# A nanobody against a cyanobacterial ATPase

Target, an ATPase from Cyanophyceae (possibly a single domain): MNTTSAHGPTSHQPRHDGMESGHHSDPYLERRKPPEPSTCPDCQASFHQGRWSWETPPAGASSHRCPACERIRDGMPAGELTLSGAFLAAHADEVMRLVNNTDDRVRMEHPLERLIDTSGDPATGPVLLRFTGIHATHGLGKALVKAFGGSLEAPYPEPGAPMRAHWQRD

Starting nanobody, numbered sequentially rather than by an antibody scheme: DVQLQESGGGLVQAGGSLRLSCAASGSTFSLFPLGWWRQAPGKEREFVARIIGGSSTSLADSVKGRFTISIDSAENTLALQMNRLKPEDTAVYYCFAYRNTAYWGQGTQVTVSS

Co-folded model of the target and the binder:
């Protein structure tokens, strides 16, 4: 399980990308230190002990919108994953079941990492998934490759832009 | 769209029990942070209980050991079993569900007389 409060401090891992992880910080996570304790007025997540969680809100909590709900309000996803290919059209229910099950698990473990929405029709064309976090975006792409094969392209995003990944399976 | 409907409120003597239910239209409860909040007259709305993933629960300290939150998958309802009720439990109880948008029920009144 990986926390979303900091970019992962991974050495030697080529895929961790150590990608200048402090170089392009997430503006929704860094400069807004909520009071402790706080409760998000939208999703009711609690901020306590330096992190957001689904645990019991402490008494007397301030109202402070969490970074995930701020992204949703602003229409500013941290990541986008496009799904495409003939396998998707032929196995749409199975693919979308994995998508939804992964979102449930990730959201429970990492409250700020959420699938925002899906668009497109898996039967006829690509499906676009938007997320509040880059780890959920990349993690789902990896889960799709593991379960169904295909390929994942997840290029390093431009500064200030969301991660834009693409899973293709013909 | 999700619509939430609470039921089961009423007047009860201190020490008694009530079971609140919340029915959802258009969605299942197993995918949401789901819970109960309450608001007494003149006070801020406060957390009572929450369930995530159908099994991970948390309760406010003031109700631990007395209240139980659960999901009935067959009925597609969220329930709050309230035992050993006290006058300070008197409030309007609201069902809450979240899936990138907050959904609140209209509330059901619970009144505990001493």
């Amino acid at each position: 399980m990986n926390t979303t409060s900091a970019h992962g401090p991974t050495s030697h891992q080529p895929r961790h990308d150590g990608m200048e992880s402090g170089h392009h910080s997430d503006p929704y996570l860094e400069r807004r230190k909520p009071p402790e304790p706080s409760t998000c007025p939208d999703c009711q997540a609690s901020f306590h002990q330096g992190r957001w969680s689904w645990e019991t809100p402490p008494a007397g909590a301030s109202s402070h919108r969490c970074p995930a709900c701020e992204r949703i309000r602003d229409g500013m996803p941290a990541g986008e994953l496009t799904l495409s290919g003939a396998f998707l059209a032929a196995h749409a229910d199975e693919v979308m079941r994995l998508v939804n099950n992964t979102d449930d698990r990730v959201r429970m473990e990492h409250p700020l990492e959420r699938l925002i929405d899906t668009s497109g029709d898996p039967a006829t064309g690509p499906v676009l998934l938007r997320f509040t976090g880059i780890h959920a975006t990349h993690g789902l792409g990896k889960a799709l490759v593991k379960a169904f094969g295909g390929s994942l392209e997840a290029p390093y995003p431009e500064p200030g832009a969301p991660m834009r990944a693409h899973w293709q399976r013909d | 769209d999700v619509q939430l409907q609470e039921s089961g409120g009423g007047l009860v003597q201190a020490g008694g029990s009530l079971r609140l239910s919340c029915a959802a239209s258009g969605s299942t409860f197993s995918l949401f942070p789901l819970g109960w909040w309450r608001q007494a007259p003149g006070k801020e709305r406060e957390f009572v209980a929450r369930i995530i993933g159908g099994s991970s629960t948390s309760l406010a300290d003031s109700v631990k050991g007395r209240f139980t939150i659960s999901i009935d998958s067959a009925e597609n309802t969220l329930a709050l079993q309230m035992n050993r009720l006290k006058p300070e439990d008197t409030a309007v109880y609201y069902c809450f569900a979240y899936r990138n948008t907050a959904y609140w029920g209209q509330g059901t009144q619970v009144t505990v007389s001493s």

All structures here, and the effect of each mutation, are inferred by computation rather than measured.

## Around the target's Thr56 and Ile116

Is binding to the target diminished with serine in place of Leu59, in the binder's CDR2?

Prediction: No, it is essentially undiminished, and the starting design remains the running best. Leu59 forms a backbone hydrogen bond to the target's Thr56, whereas serine makes no consistent contact. The binder's Arg50 also stops resting against the target's Trp54. Neither contact seems to matter much.

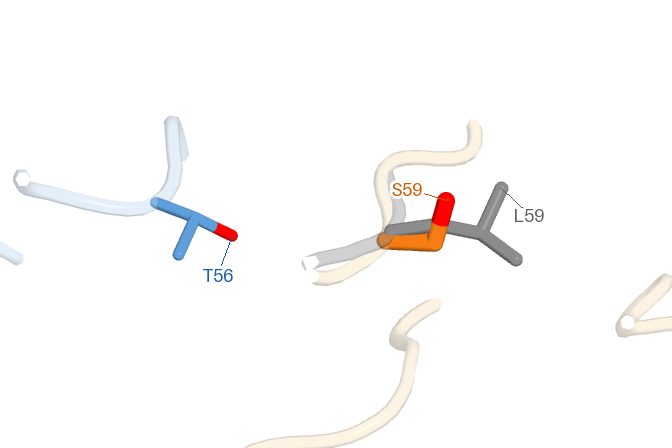
Serine (orange) in place of Leu59 (gray), near Thr56 of the target (blue). Each close-up shows one of several predicted models, with close polar atoms joined by dashes; the discussion ignores those that don't recur across predictions.

How would you classify the effect on binding of tyrosine in place of Asn100, in CDR3?

Prediction: Greatly decreased, so the mutation is dropped. The binder's asparagine lies against the target's Ile72 and hydrogen-bonds to Arg107 and the backbone of Leu115 and Ile116. With tyrosine, no reliable binding arrangement emerges. A large ring probably cannot substitute for a compact amide in this polar network.

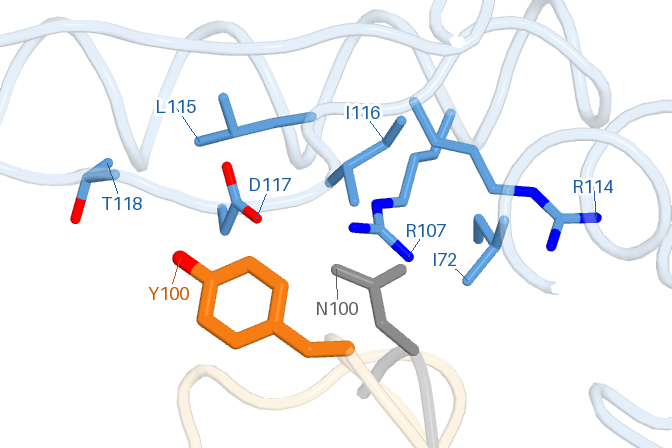
Tyrosine in place of Asn100, with the target's Ile72, Arg107, Leu115 and Ile116.

With arginine in place of Ser58, in CDR2, is binding tightened or loosened?

Prediction: Much loosened, by the look of it, and serine stays. Ser58 only grazes the target's Trp54, Glu55 and Thr56. The arginine candidate cannot be placed on the target with confidence, so its contacts offer no explanation, though a long, charged side chain may be hard to accommodate here.

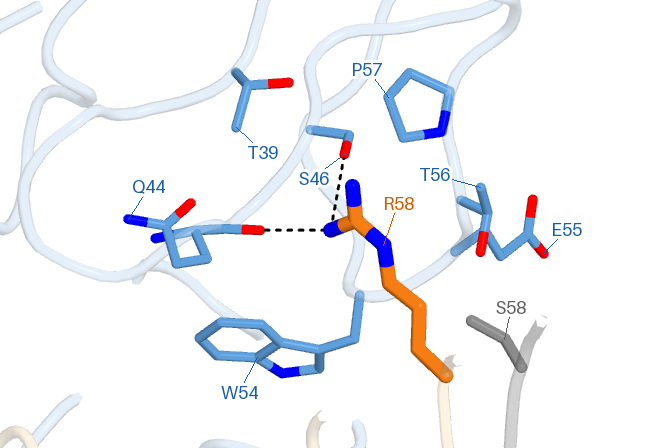
Arginine in place of Ser58, with the target's Trp54, Glu55 and Thr56.

## CDR3 and its neighbours on the target

Does phenylalanine in place of Tyr98, in CDR3, make a better or a worse binder?

Prediction: A better binder, which becomes the running best. Both rings sit against the target's Asp42, Cys43 and Cys69, but removing the hydroxyl costs a hydrogen bond to Arg114. The binder's Arg99 gains a backbone hydrogen bond to the target's Arg107, while Leu59 loses its bond to Thr56. The ring's packing appears to count for more than the hydroxyl.

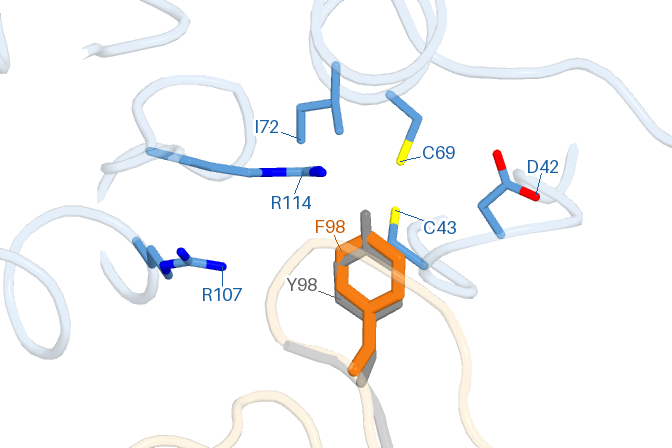
Phenylalanine in place of Tyr98, with the target's Asp42, Cys43, Cys69 and Arg114.

Is binding diminished in the candidate with threonine in place of Asn100?

Prediction: Yes, severely, and the running best keeps its asparagine. Threonine still touches the target's Ile116, but gives up the contact with Ile72 and the hydrogen bonds to the Leu115 and Ile116 backbone. Being small and polar is apparently not enough. An amide can both donate and accept hydrogen bonds, at a reach that threonine's hydroxyl lacks.

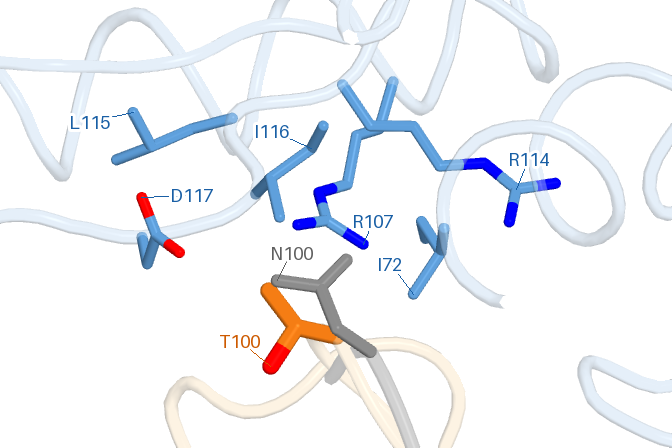
Threonine in place of Asn100, with the target's Ile72, Leu115 and Ile116.

Is binding increased, decreased or unchanged with asparagine in place of Phe96, at the base of CDR3?

Prediction: Sharply decreased, so phenylalanine is retained. Its ring covers the target's Cys43 and Gln44, while asparagine merely brushes Gln44. The binder's Pro33 and Arg50 pick up contacts with Gln44, but links to the target's Glu55, Thr56 and Met108 disappear. The ring's bulk may help seat the whole binding face.

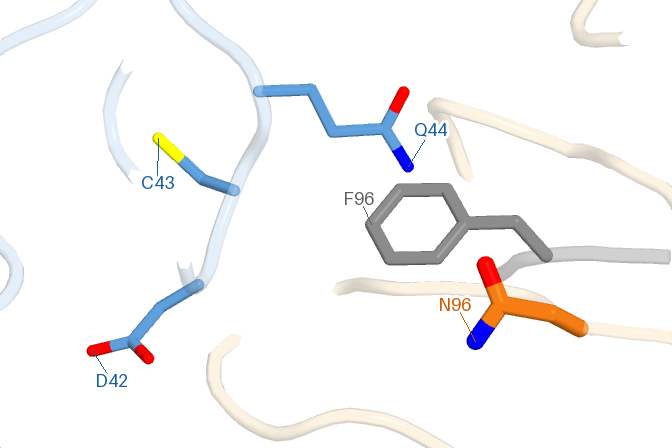
Asparagine in place of Phe96, with the target's Cys43 and Gln44.

## The target's Trp54 loop and Ile116 strand

Does glutamine in place of Ser58 tighten or loosen binding?

Prediction: It appears to tighten it, and this candidate takes over as the running best. Where serine only skims the target's Thr56, glutamine hydrogen-bonds to the backbone of Trp54. It seems long enough to reach that backbone, without the extra length and charge of the arginine tried earlier.

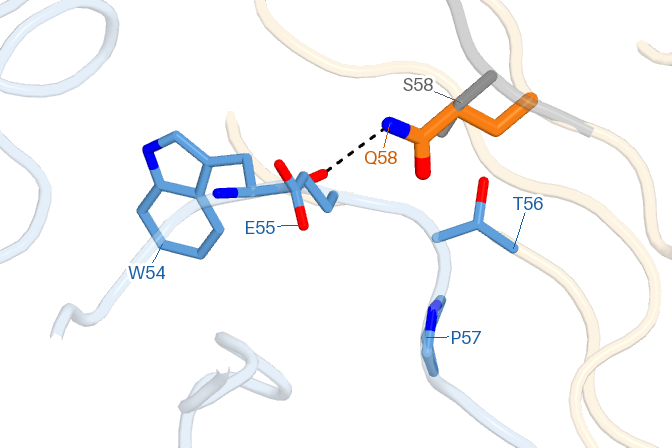
Glutamine in place of Ser58, with the target's Trp54 and Thr56.

Could you assess whether methionine in place of Asn100 gives a better or a worse binder?

Prediction: A much worse binder, and it is set aside. Methionine lies along the target's Ile116 and Asp117, but the contact with Ile72 and the hydrogen bonds to Arg107, Leu115 and Ile116 all vanish. The binder's Arg99 also stops packing against Arg107. Nonpolar contact seems a poor trade for the amide's bonds.

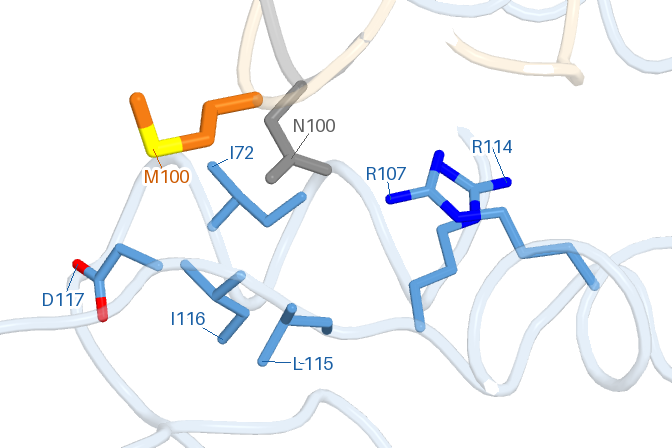
Methionine in place of Asn100, with the target's Ile72, Arg107, Leu115, Ile116 and Asp117.

Does asparagine in place of Gln58 diminish binding?

Prediction: Yes, binding is diminished, and glutamine stays. Asparagine rests on the target's Thr56 and does not make the hydrogen bond to the Trp54 backbone. It carries the same amide on a chain one carbon shorter, which suggests that reach matters at this position.

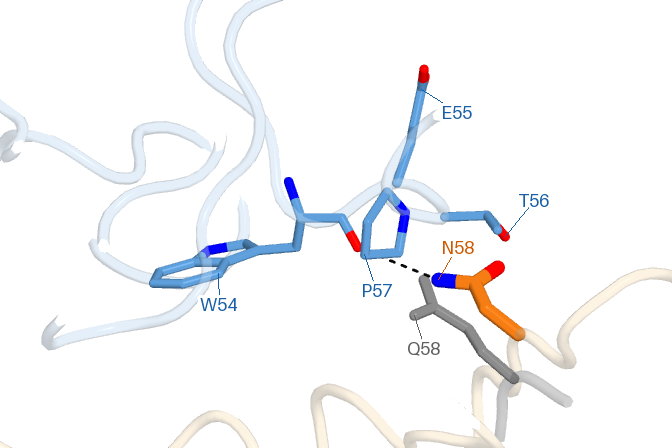
Asparagine in place of Gln58, with the target's Trp54 and Thr56.

How would you classify the effect on binding of proline in place of Arg50, in CDR2?

Prediction: Strongly decreased, so the running best stands. Arginine hydrogen-bonds to the target's backbone at Gln44, Trp54 and Glu55 and leans on Pro57, whereas proline hardly reaches Thr56. The binder's Phe47, Gln58 and Arg99 each lose a contact too. Proline restricts the backbone and lacks its hydrogen-bond donor, so it may distort the strand that supports CDR2.

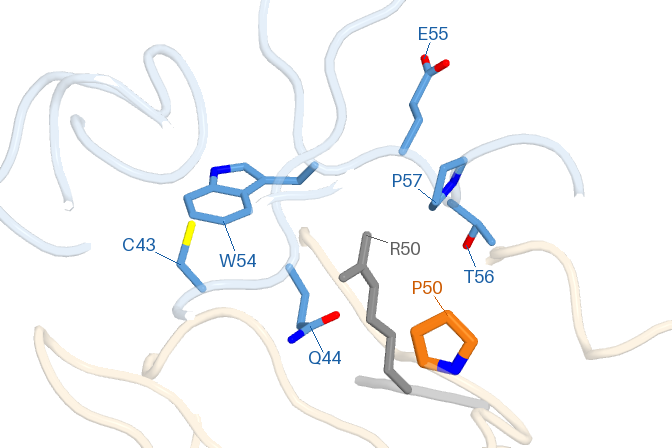
Proline in place of Arg50, with the target's Gln44, Trp54, Glu55, Thr56 and Pro57.

## Around the target's Arg107 and Arg114

With tyrosine in place of Phe32, in CDR1, is binding tightened or loosened?

Prediction: Considerably loosened, it seems, and the mutation is not kept. Phenylalanine packs against the target's Met108, while tyrosine sits against Asp104 and Arg107 instead. The binder's Arg99 and Asn100 both lose their hydrogen bonds to Arg107. The hydroxyl may draw the ring toward charged neighbours, disturbing the hold of CDR3.

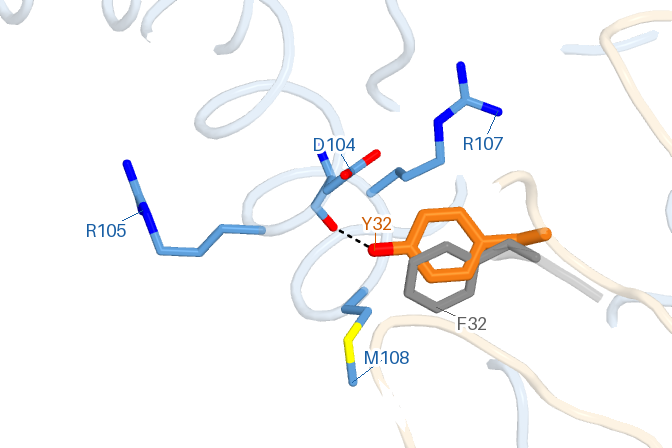
Tyrosine in place of Phe32, with the target's Asp104, Arg107 and Met108.

Now that the binder carries Gln58 and Phe98, does tyrosine in place of Asn100 make it better or worse?

Prediction: A far worse binder again, so asparagine stays. This time the ring is modelled against the target's Leu115, Ile116 and Asp117, with none of asparagine's hydrogen bonds. The binder's Arg99 and Ala102 also lose their packing against the target's Arg107 and Asp42, respectively. As with threonine and methionine, the missing amide is the likely cause.

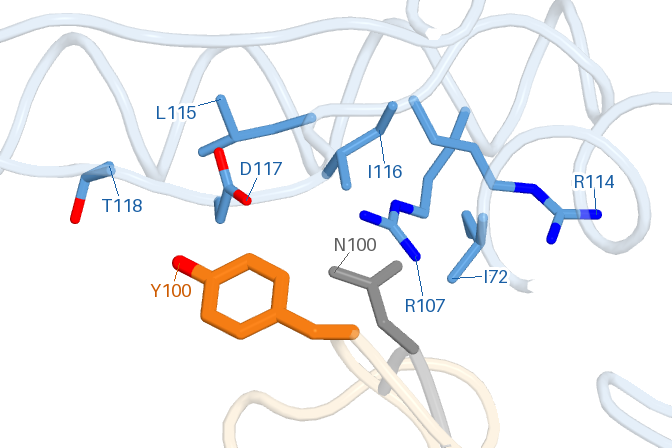
Tyrosine in place of Asn100, with the target's Arg107, Leu115, Ile116 and Asp117.

Is binding diminished by restoring tyrosine in place of Phe98?

Prediction: No, it is about the same, and the running best keeps phenylalanine. The ring still meets the target's Asp42, Cys43 and Cys69. The hydrogen bond to Arg114 returns, while the binder's Arg99 loses its backbone bond to the target's Arg107. Phenylalanine's earlier advantage does not recur alongside Gln58, so the preference between these rings looks modest or dependent on context.

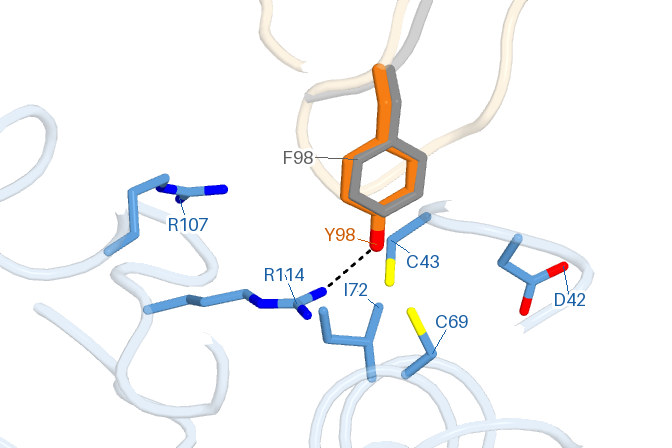
Tyrosine in place of Phe98, with the target's Asp42, Cys43, Cys69 and Arg114.

## The target's Asp42 to Pro57 segment

Is binding increased, decreased or unchanged with phenylalanine in place of Arg50?

Prediction: Decreased by a wide margin, and the candidate is discarded. No dependable complex is found, so the new contacts are unknown. Arginine faces backbone groups of the target's Gln44, Trp54 and Glu55, and a rigid, nonpolar ring could crowd them while cutting them off from water.

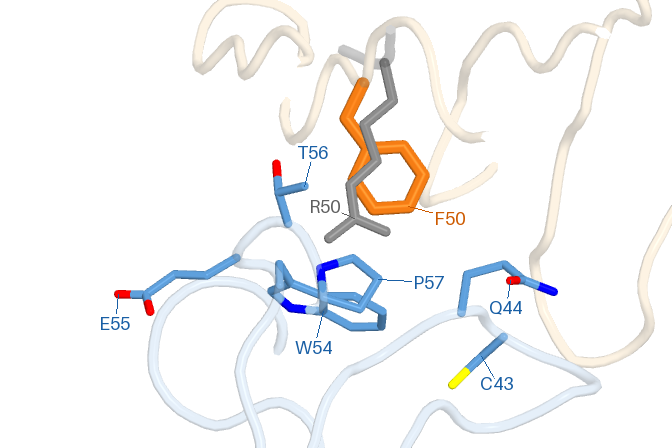
Phenylalanine in place of Arg50, with the target's Gln44, Trp54, Glu55 and Pro57.

Does asparagine in place of Arg50 tighten or loosen binding?

Prediction: Seemingly neither, and arginine is carried forward. Asparagine makes none of arginine's hydrogen bonds and only just reaches the target's Pro57. The binder's Gln58 gains a bond to the target's Thr56 backbone, which may compensate. Arginine's bonds thus appear dispensable, so proline and phenylalanine probably suffer from what they introduce, such as strain or nonpolar bulk.

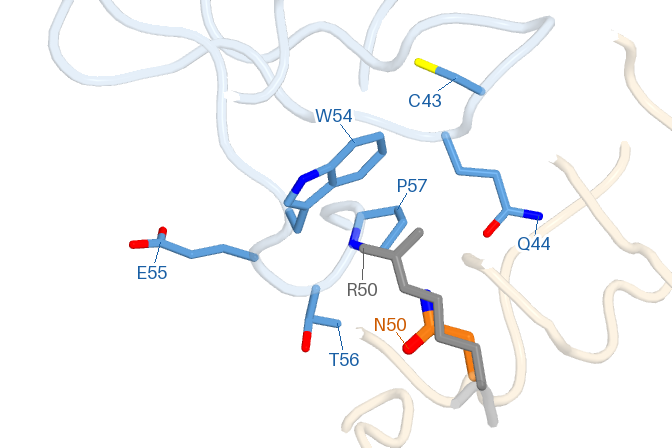
Asparagine in place of Arg50, with the target's Gln44, Trp54, Glu55, Thr56 and Pro57.

Would asparagine in place of Phe98 give a better or a worse binder?

Prediction: A much worse binder, leaving the running best as it is. Asparagine hydrogen-bonds to the backbone of the target's Asp42 and still touches Cys43, but no longer reaches Cys69. Since phenylalanine and tyrosine both serve here, a broad ring spanning these residues seems more valuable than an added hydrogen bond.

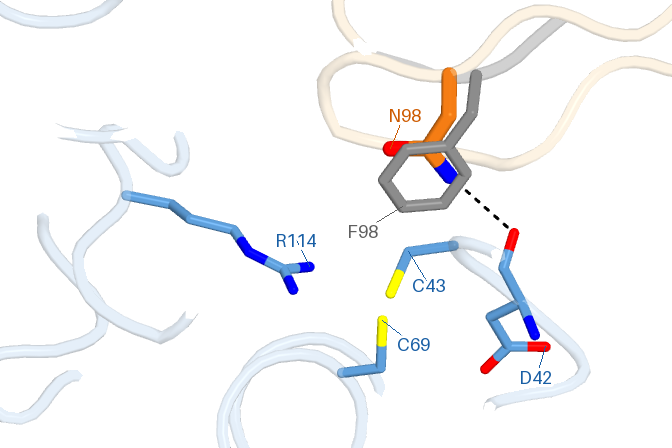
Asparagine in place of Phe98, with the target's Asp42, Cys43 and Cys69.

## The binder's CDR1

Is binding diminished in the candidate with isoleucine in place of Pro33?

Prediction: No, it is greatly enhanced, and this candidate becomes the running best. Both residues pack against the target's Trp54, so the contacts alone do not explain the gain. The larger, branched isoleucine may cover the tryptophan ring more fully, or removing proline may let CDR1 settle more comfortably.

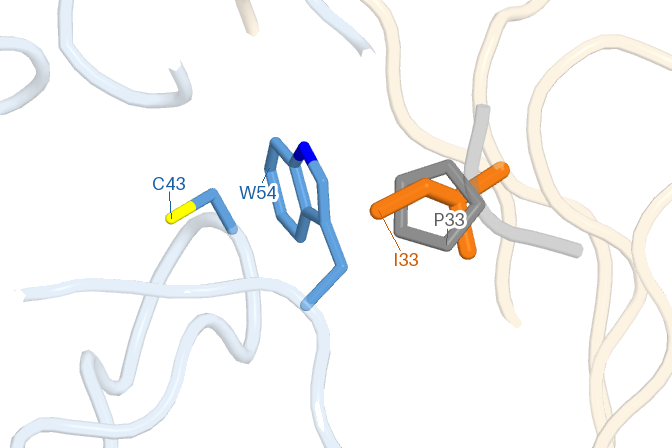
Isoleucine in place of Pro33, with the target's Cys43 and Trp54.

How would you classify the effect on binding of alanine in place of Ser30?

Prediction: Essentially unchanged, and serine is kept. Neither residue makes a lasting contact with the target, so the hydroxyl probably has little to contribute at the interface.

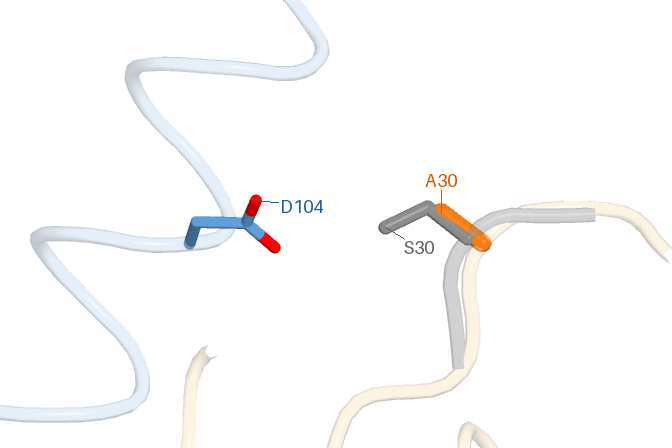
Alanine in place of Ser30, with the target's Asp104.

## The complex as a whole

The best design overall carries isoleucine in place of Pro33, glutamine in place of Ser58 and phenylalanine in place of Tyr98. It is predicted to bind far better than the starting nanobody, with a confidently modelled interface.

Final sequence: DVQLQESGGGLVQAGGSLRLSCAASGSTFSLFILGWWRQAPGKEREFVARIIGGSSTQLADSVKGRFTISIDSAENTLALQMNRLKPEDTAVYYCFAFRNTAYWGQGTQVTVSS

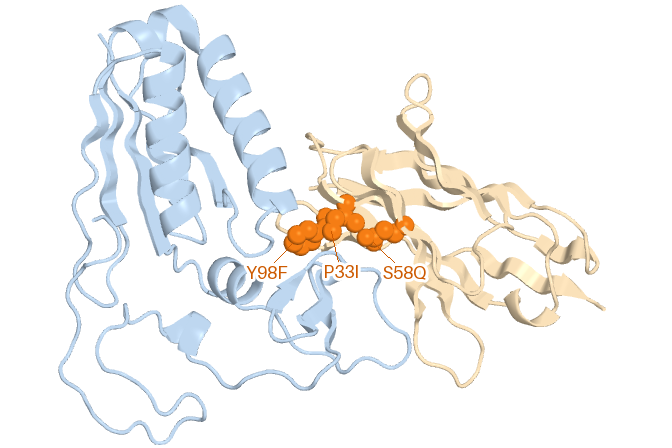
The final complex, with the target in pale blue, the binder in pale orange and the side chains that differ from the start as orange spheres.

## What this target wants from a binder

The predictions favor nonpolar side chains on two patches. Against the target's Trp54 and Met108, the binder uses Phe32 and Ile33, joined by the untested Ile52. Against the target's Asp42 to Gln44 stretch and Cys69, it uses rings at positions 96 and 98: phenylalanine at the first, and phenylalanine or tyrosine at the second.

They also favor amides of the right length facing the target's backbone. The binder's Asn100 bonds to Leu115 and Ile116, and its Gln58 to Trp54. Binder position 50 accepts polar arginine or asparagine, while positions 30 and 59 tolerate the small residues tried. In the final model, the binder's Arg99 forms salt bridges with the target's Asp103 and Asp104, and the framework's Trp37 and Phe47 add packing, though none of these three is tested by mutation.

The binder changes to avoid, according to the predictions, are tyrosine at 32, proline or phenylalanine at 50, arginine or asparagine at 58, asparagine at 96 or 98, and tyrosine, threonine or methionine at 100.